Side-chain preferences of a minibinder against a bacterial response regulatory domain

A leucine exposed on a helix, with a valine beside it and glutamates on either flank, marks the site considered here. The target is a bacterial response regulatory domain-containing protein, and its partner is a 74-residue minibinder.

Target sequence: MAKRVLVVDDDEGIREVIQLSLESKTDWTVWTAASGKEGISIAQSKPLDLILIDVVMPEEDGIAVYKKLQDRESTRTIPVLLLTGNTDVSDQKEFMALGVDGIITKPFKYEVLAQTIAQTVGW

Starting design: SYRRYRRLFPMQIVQQVGREVRAEGGSEEEQVRQLLLRLKRIAAEAPPPMRHKLELWVAFLEDDREAAVYVVRQ

The predicted pose of the binder on its target:
């Protein structure tokens, strides 16, 4: 079955490239959001199998977005992966302790991003 | 030249050039080569915000043959 994925990242170039990378290699349906607010709106209105959230965003960071998703019954059960440049093991352990389903560290290769996502969440 | 695309977002430029290259025919390998060549030329003519975004696209498509093929197939 085709997966339904939301990508939340404020950087237009990165967001566009991630979307094309996933769509070129999968039968997934990919939505994108430029902000946490837009991301939460989409998550409430679309049946999602995964949300990929960039941690560093100017108005509302990805951790805050994740916590808002957890506070809502309609979105609480959607798996979440964080995109982060933070390679500090103790910080990553803190992210996992919040209940996210995994972390993808930057830099990553776009060519294998879909495979990395699938392996991380067990697809 | 870039002026033909100045009203488009970066991804739309990539997709439009892909359609133009496909319409000209040739092998898949030649179409990918023409896609990258033209995007590099367009990027070189673009003003700095757009130029940097198109350069990101070129780098991505150079490193990911399957993605480049996808662009010319769409």
């Amino acid at each position: 079955m085709a997966k339904r994925v939301l990508v939340v990242d404020d950087d237009e170039g990165i967001r566009e490239v991630i979307q094309l990378s996933l769509e070129s290699k999968t039968d997934w349906t990919v939505w994108t959001a430029a902000s946490g607010k837009e991301g939460i709106s989409i998550a409430q209105s679309k049946p999602l199998d995964l949300i990929l959230i960039d941690v560093v965003m100017p108005e509302e960071d990805g951790i805050a977005v994740y916590k808002k998703l957890q506070d809502r019954e309609s979105t609480r059960t959607i798996p979440v992966l964080l995109l982060t440049g933070n390679t500090d093991v103790s910080d990553q352990k803190e992210f996992m302790a919040l209940g996210v389903d995994g972390i993808i560290t930057k830099p990553f290769k776009y060519e294998v991003l879909a495979q990395t996502i699938a392996q991380t969440v067990g697809w | 030249s870039y002026r033909r695309y100045r009203r488009l977002f970066p991804m739309q430029i990539v997709q439009q050039v892909g359609r133009e290259v496909r319409a000209e025919g040739g092998s898949e390998e030649e179409q990918v080569r023409q896609l990258l060549l033209r995007l590099k030329r367009i990027a070189a003519e673009a003003p700095p915000p757009m130029r940097h975004k198109l350069e990101l696209w070129v780098a991505f498509l150079e490193d990911d043959r399957e993605a480049a093929v996808y662009v010319v197939r769409q």

The leucine, target Leu20, initially meets binder Met11, Trp57, Phe60 and Tyr70, while target Glu12 and Lys25 form salt bridges at either end of the site. All structures and binding outcomes are computed rather than measured. Each variant alters the binder and is compared with the best design so far.

(1) Lys53Arg alters a helix 4 residue that forms a salt bridge with target Glu12. The substitution is predicted to render the binder less potent at binding the target, and lysine stays. No reliable bound arrangement emerges, so contacts cannot explain why preserving the charge is insufficient.

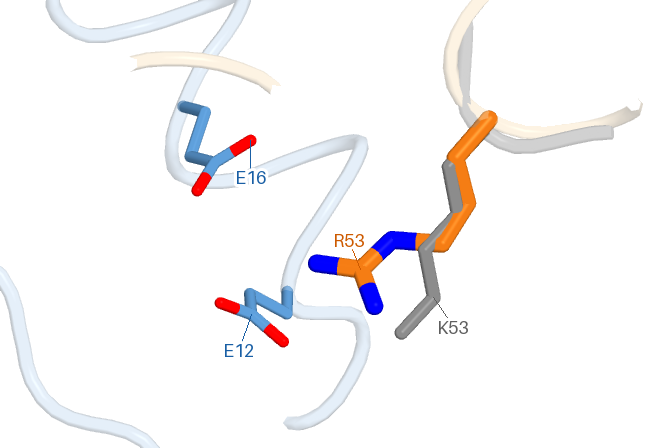
Lys53Arg near target Glu12 and Glu16, with the old side chain in gray, the new one in orange and target residues in blue. The close-ups each come from a single predicted structure, whose polar contacts are dashed; the description keeps to bonds found in a majority of the models.

(2) Trp57Phe replaces a helix 4 indole that hydrogen-bonds to target Glu16 and lies against Glu16, Val17 and Leu20. If it is made, the binder is expected to bind far better, and the variant becomes the best design so far. Phenylalanine meets the same three residues without the hydrogen bond, while binder Pro10 gains contact with target Glu12, and binder Lys53 with Glu12 and Gly13. The smaller ring probably lets the surfaces settle closer together.

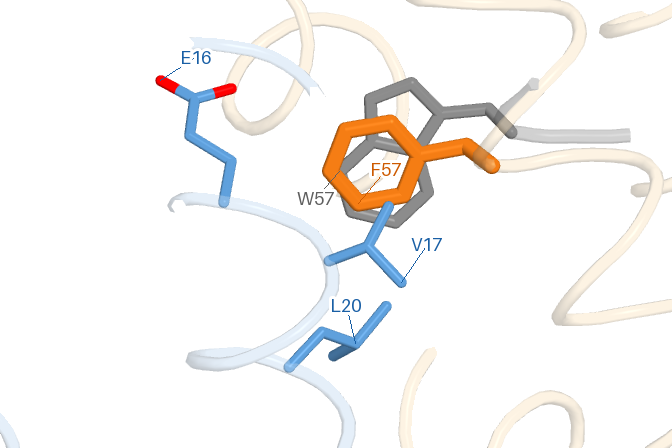
Trp57Phe with target Glu16, Val17 and Leu20.

(3) Leu56Ile changes a helix 4 residue resting on target Gly13. With it, the predicted hold on the target loosens greatly, and leucine is retained. The complex cannot be modelled with confidence, so it is only a conjecture that branching nearer the backbone hinders close approach.

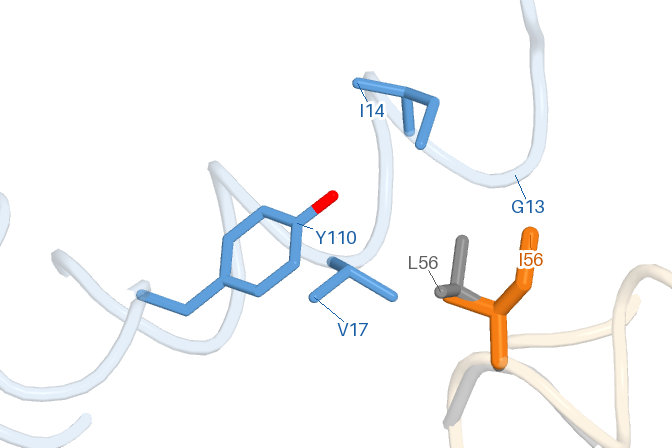
Leu56Ile with target Gly13, Ile14, Val17 and Tyr110.

(4) Phe9Ser replaces a loop residue that only grazes target Glu12 and Glu16. It renders the binder far more potent in predicted binding and is carried forward. Serine hydrogen-bonds to Glu16, suggesting that a small hydroxyl group suits this acidic patch better than a poorly engaged ring.

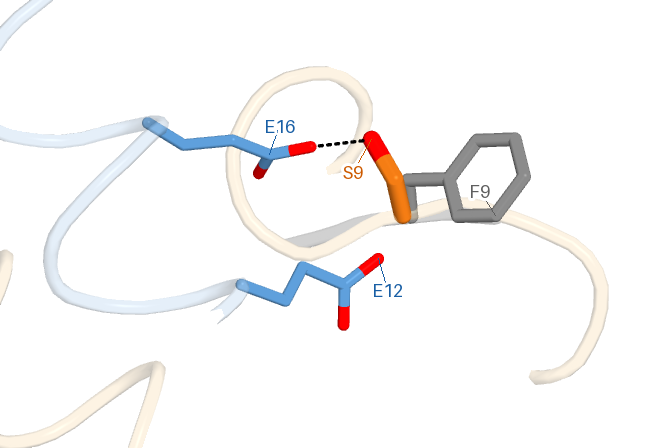
Phe9Ser beside target Glu12 and Glu16.

(5) Pro10Glu alters the helix 2 proline that touches target Glu12. If it is made, the binder is predicted to bind far worse, so proline remains. The new carboxylate lies against target Glu12 and Glu16, and the binder loses both the Ser9 hydrogen bond and the contact of Lys53 with target Gly13. Repulsion between like charges is the likely cause.

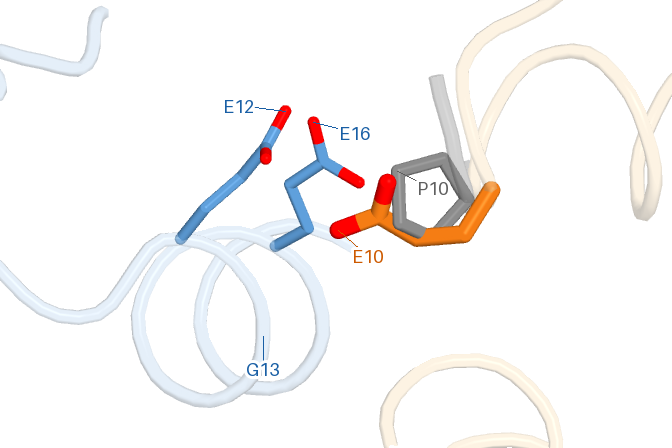
Pro10Glu with target Glu12, Gly13 and Glu16.

(6) Phe57His exchanges the ring covering target Glu16, Val17 and Leu20 for an imidazole. With it, the modelled hold loosens, and phenylalanine is kept. Histidine hydrogen-bonds to Glu16 and touches Val17 but misses Leu20. Binder Pro10 gains contact with target Glu16, while binder Leu56 parts from Val17, which it reaches in the best design so far. The polar bond apparently cannot repay the lost hydrophobic packing.

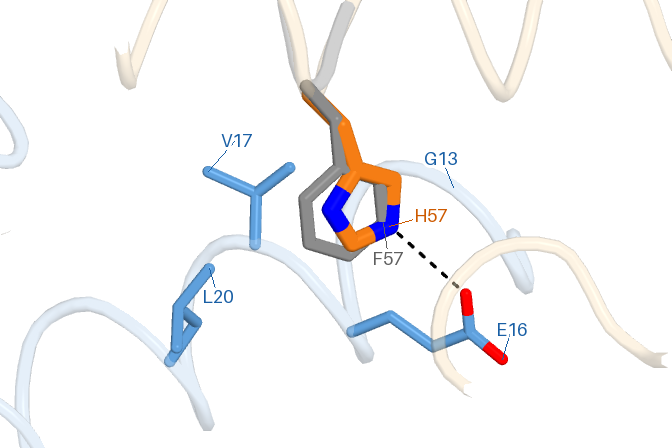
Phe57His with target Gly13, Glu16, Val17 and Leu20.

(7) Phe60Gln removes a helix 4 ring seated among target Val17, Leu20, Ser21 and Tyr110. It is computed to render the binder much less potent and is set aside. Glutamine hydrogen-bonds to the Val17 backbone and keeps all these neighbours except Ser21, but binder Leu56 again leaves Val17. This largely nonpolar surface seems to prefer an aromatic face to an amide.

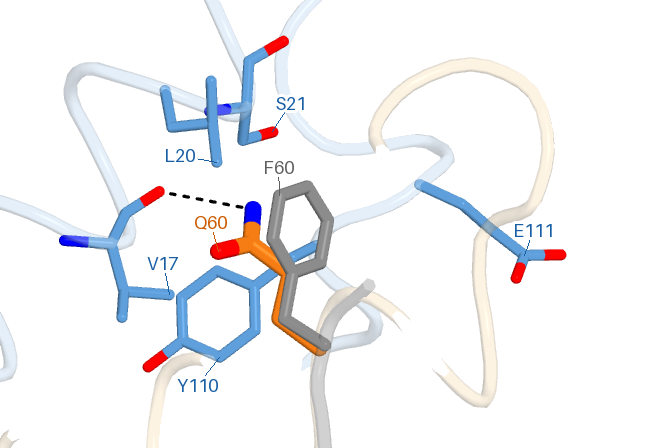
Phe60Gln among target Val17, Leu20, Ser21, Tyr110 and Glu111.

(8) Phe57Asn puts a short amide in place of the ring on target Glu16, Val17 and Leu20. If it is made, binding is expected to be far worse, and the best design so far stands. Asparagine scarcely reaches these residues, and binder Leu56 loses target Ile14 and Val17. New contacts from binder Pro10 to target Glu16 and from binder Leu61 to target Leu20 appear unable to compensate for the missing ring.

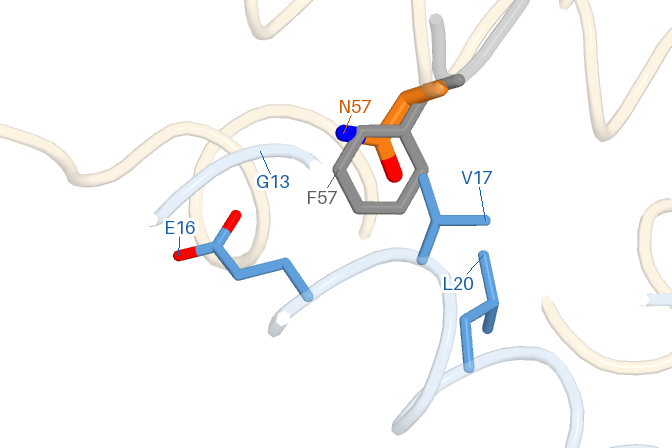
Phe57Asn with target Gly13, Glu16, Val17 and Leu20.

(9) Phe57Ala trims the same side chain, which spans target Glu16, Val17 and Leu20, to a methyl group. With it, the predicted hold loosens sharply, and the substitution is dropped. Alanine only brushes Glu16 and Val17, binder Ser9 loses its hydrogen bond, and binder Leu56 leaves target Ile14 and Val17. The phenyl ring therefore seems to support neighbouring contacts as well as making its own.

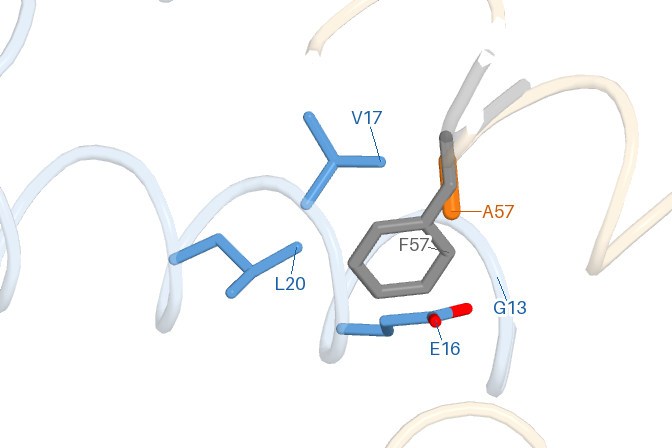
Phe57Ala with target Gly13, Glu16, Val17 and Leu20.

(10) Met11Leu changes a helix 2 residue that lies against target Glu16, Gln19 and Leu20 and hydrogen-bonds to Glu16 through its backbone. It is predicted to render the binder more potent and is carried forward. Leucine makes the same contacts, so these do not explain the gain, although a less flexible side chain may cost less to immobilize.

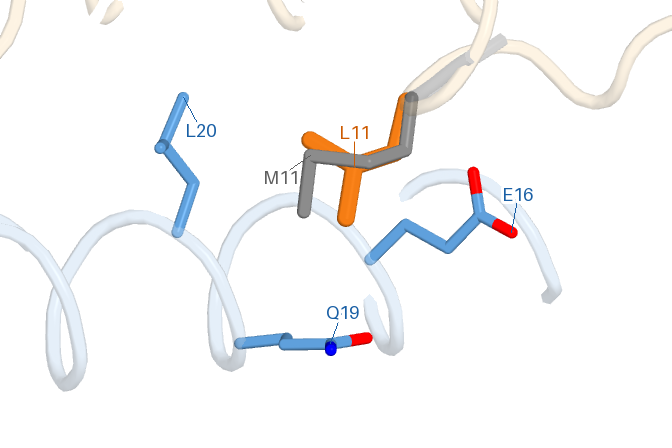
Met11Leu beside target Glu16, Gln19 and Leu20.

(11) Phe57Trp restores the original indole where phenylalanine meets target Glu16, Val17 and Leu20, now with binder Ser9 and Leu11 present. If it is made, the binder is expected to bind far worse, so phenylalanine stays. Tryptophan touches the same residues, but binder Leu11 loses target Gln19 and Leu20, and binder Lys53 no longer packs against Glu12. The larger ring plausibly props the surfaces apart.

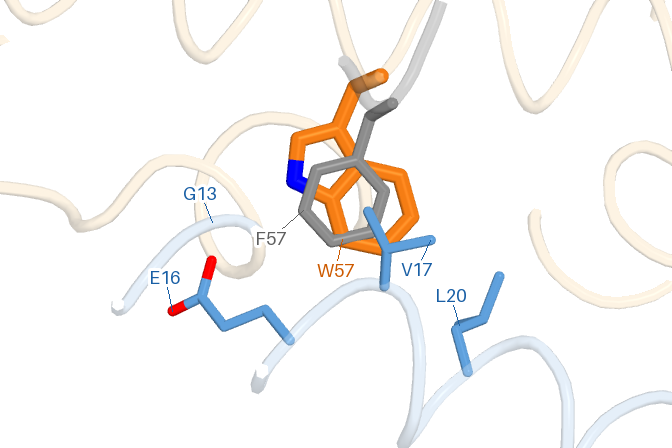
Phe57Trp with target Gly13, Glu16, Val17 and Leu20.

(12) Lys53Leu replaces the lysine that lies along target Glu12 and Gly13 and pairs with the Glu12 carboxylate. With it, the computed hold loosens greatly, and lysine is retained. Leucine still touches Glu12 but lacks both the Gly13 contact and the salt bridge, the latter probably being the greater loss.

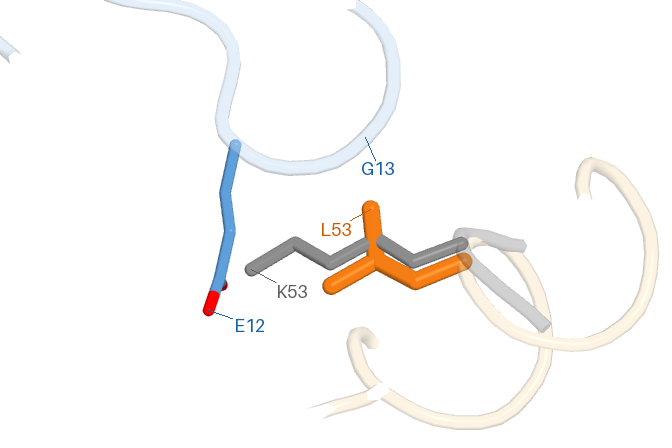
Lys53Leu beside target Glu12 and Gly13.

(13) Asp64Glu lengthens a loop residue that forms a salt bridge with target Lys25 and touches Glu111. It renders the binder less potent in the prediction and is not adopted. Glutamate keeps the bridge and rests against Lys25 but leaves Glu111. Binder Asp63 now lies close to that target carboxylate, and binder Lys53 loses its packing against Glu12. The extra length may shift the loop into a repulsive position.

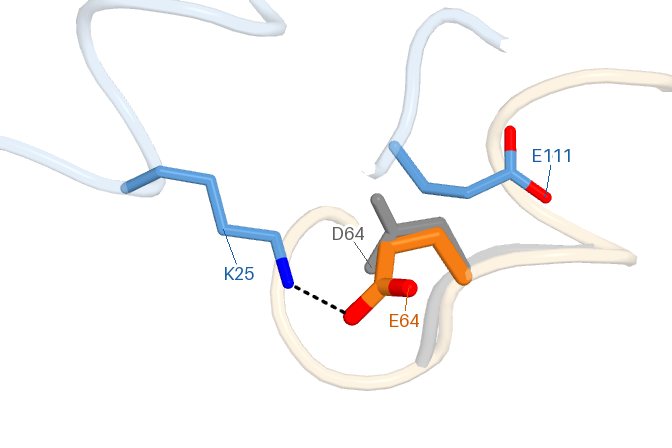
Asp64Glu with target Lys25 and Glu111.

(14) Tyr70Met replaces a helix 5 ring lying across target Leu20, Glu23 and Ser24. If it is made, predicted binding is far worse, and tyrosine remains. Methionine reaches Glu23 and Ser24 but not Leu20, which suggests that the breadth of the ring helps to bury the leucine.

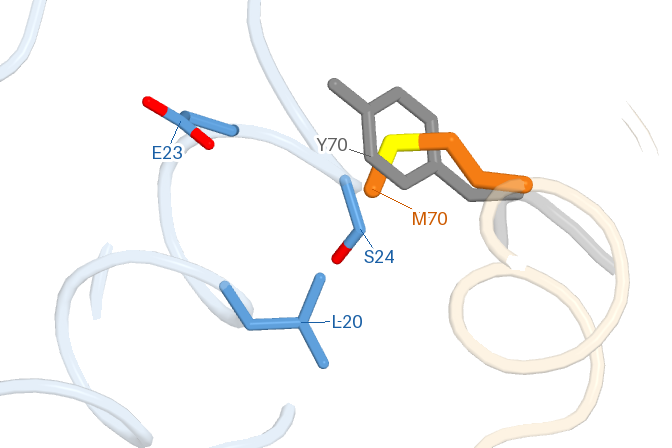
Tyr70Met with target Leu20, Glu23 and Ser24.

(15) Asp64Leu removes the charge from the loop residue that pairs with target Lys25 and touches Glu111. With it, the modelled hold loosens greatly, so aspartate is kept. Leucine retains only the Glu111 contact. Loss of the salt bridge may explain why it fares worse than glutamate.

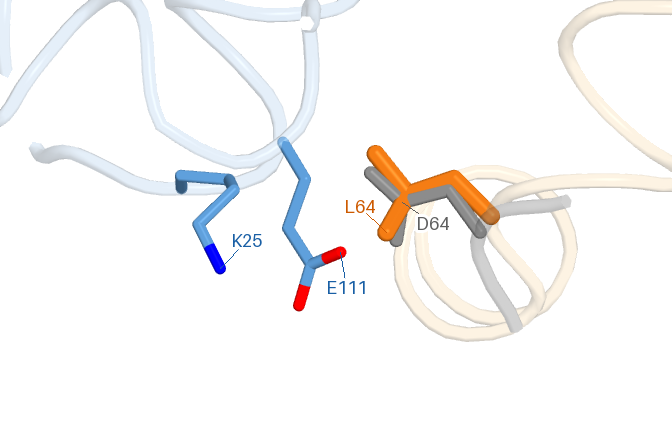
Asp64Leu with target Lys25 and Glu111.

(16) Val71Tyr enlarges a helix 5 residue in contact with target Leu20. It is predicted to render the binder far less potent, and valine stays. No trustworthy placement of the binder is obtained, leaving crowding around Leu20 as a possible but unconfirmed cause.

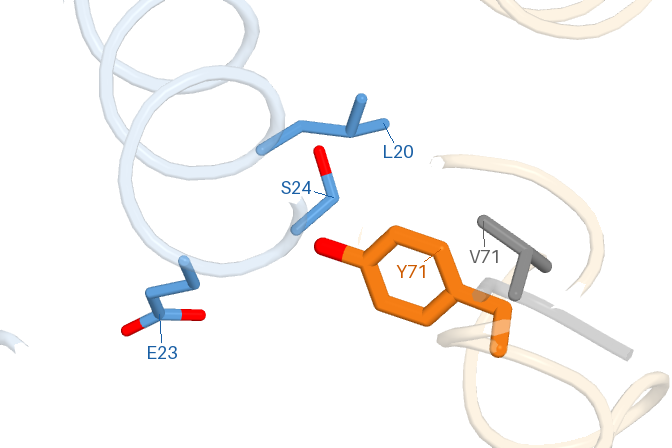
Val71Tyr with target Leu20, Glu23 and Ser24.

The best design overall is variant 10, which carries Phe9Ser/Met11Leu/Trp57Phe. Its interface is modelled with confidence, and it is predicted to bind far better than the starting design.

Final sequence: SYRRYRRLSPLQIVQQVGREVRAEGGSEEEQVRQLLLRLKRIAAEAPPPMRHKLELFVAFLEDDREAAVYVVRQ

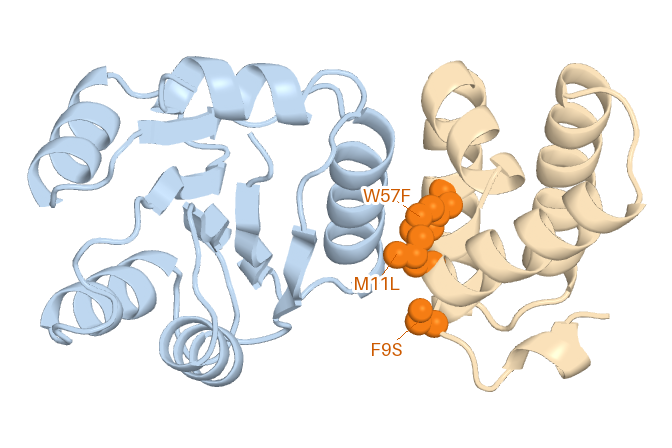
The final complex, with the target in pale blue, the binder in pale orange and the side chains changed by Phe9Ser/Met11Leu/Trp57Phe as orange spheres.

The predictions favor a closely fitted hydrophobic cover over target Val17 and Leu20, supplied by binder Leu11, Leu56, Phe57, Phe60, Tyr70 and Val71. Position 57 does best with a phenyl ring, ahead of larger, smaller and more polar alternatives, and positions 60 and 70 prefer their aromatic residues to the flexible ones tried. At the acidic end of the site, the models favor binder Ser9 as a hydrogen-bond donor to target Glu16, an uncharged Pro10, and Lys53 paired with target Glu12. At the other end, the short binder Asp64 pairs with target Lys25, as does binder Glu66, which is not varied. The predictions argue against negative charge near the target's glutamates, hydrogen bonds gained at the expense of central packing, and a bulky ring at position 71. Even the conservative exchanges at binder positions 53, 56 and 64 are expected to weaken binding.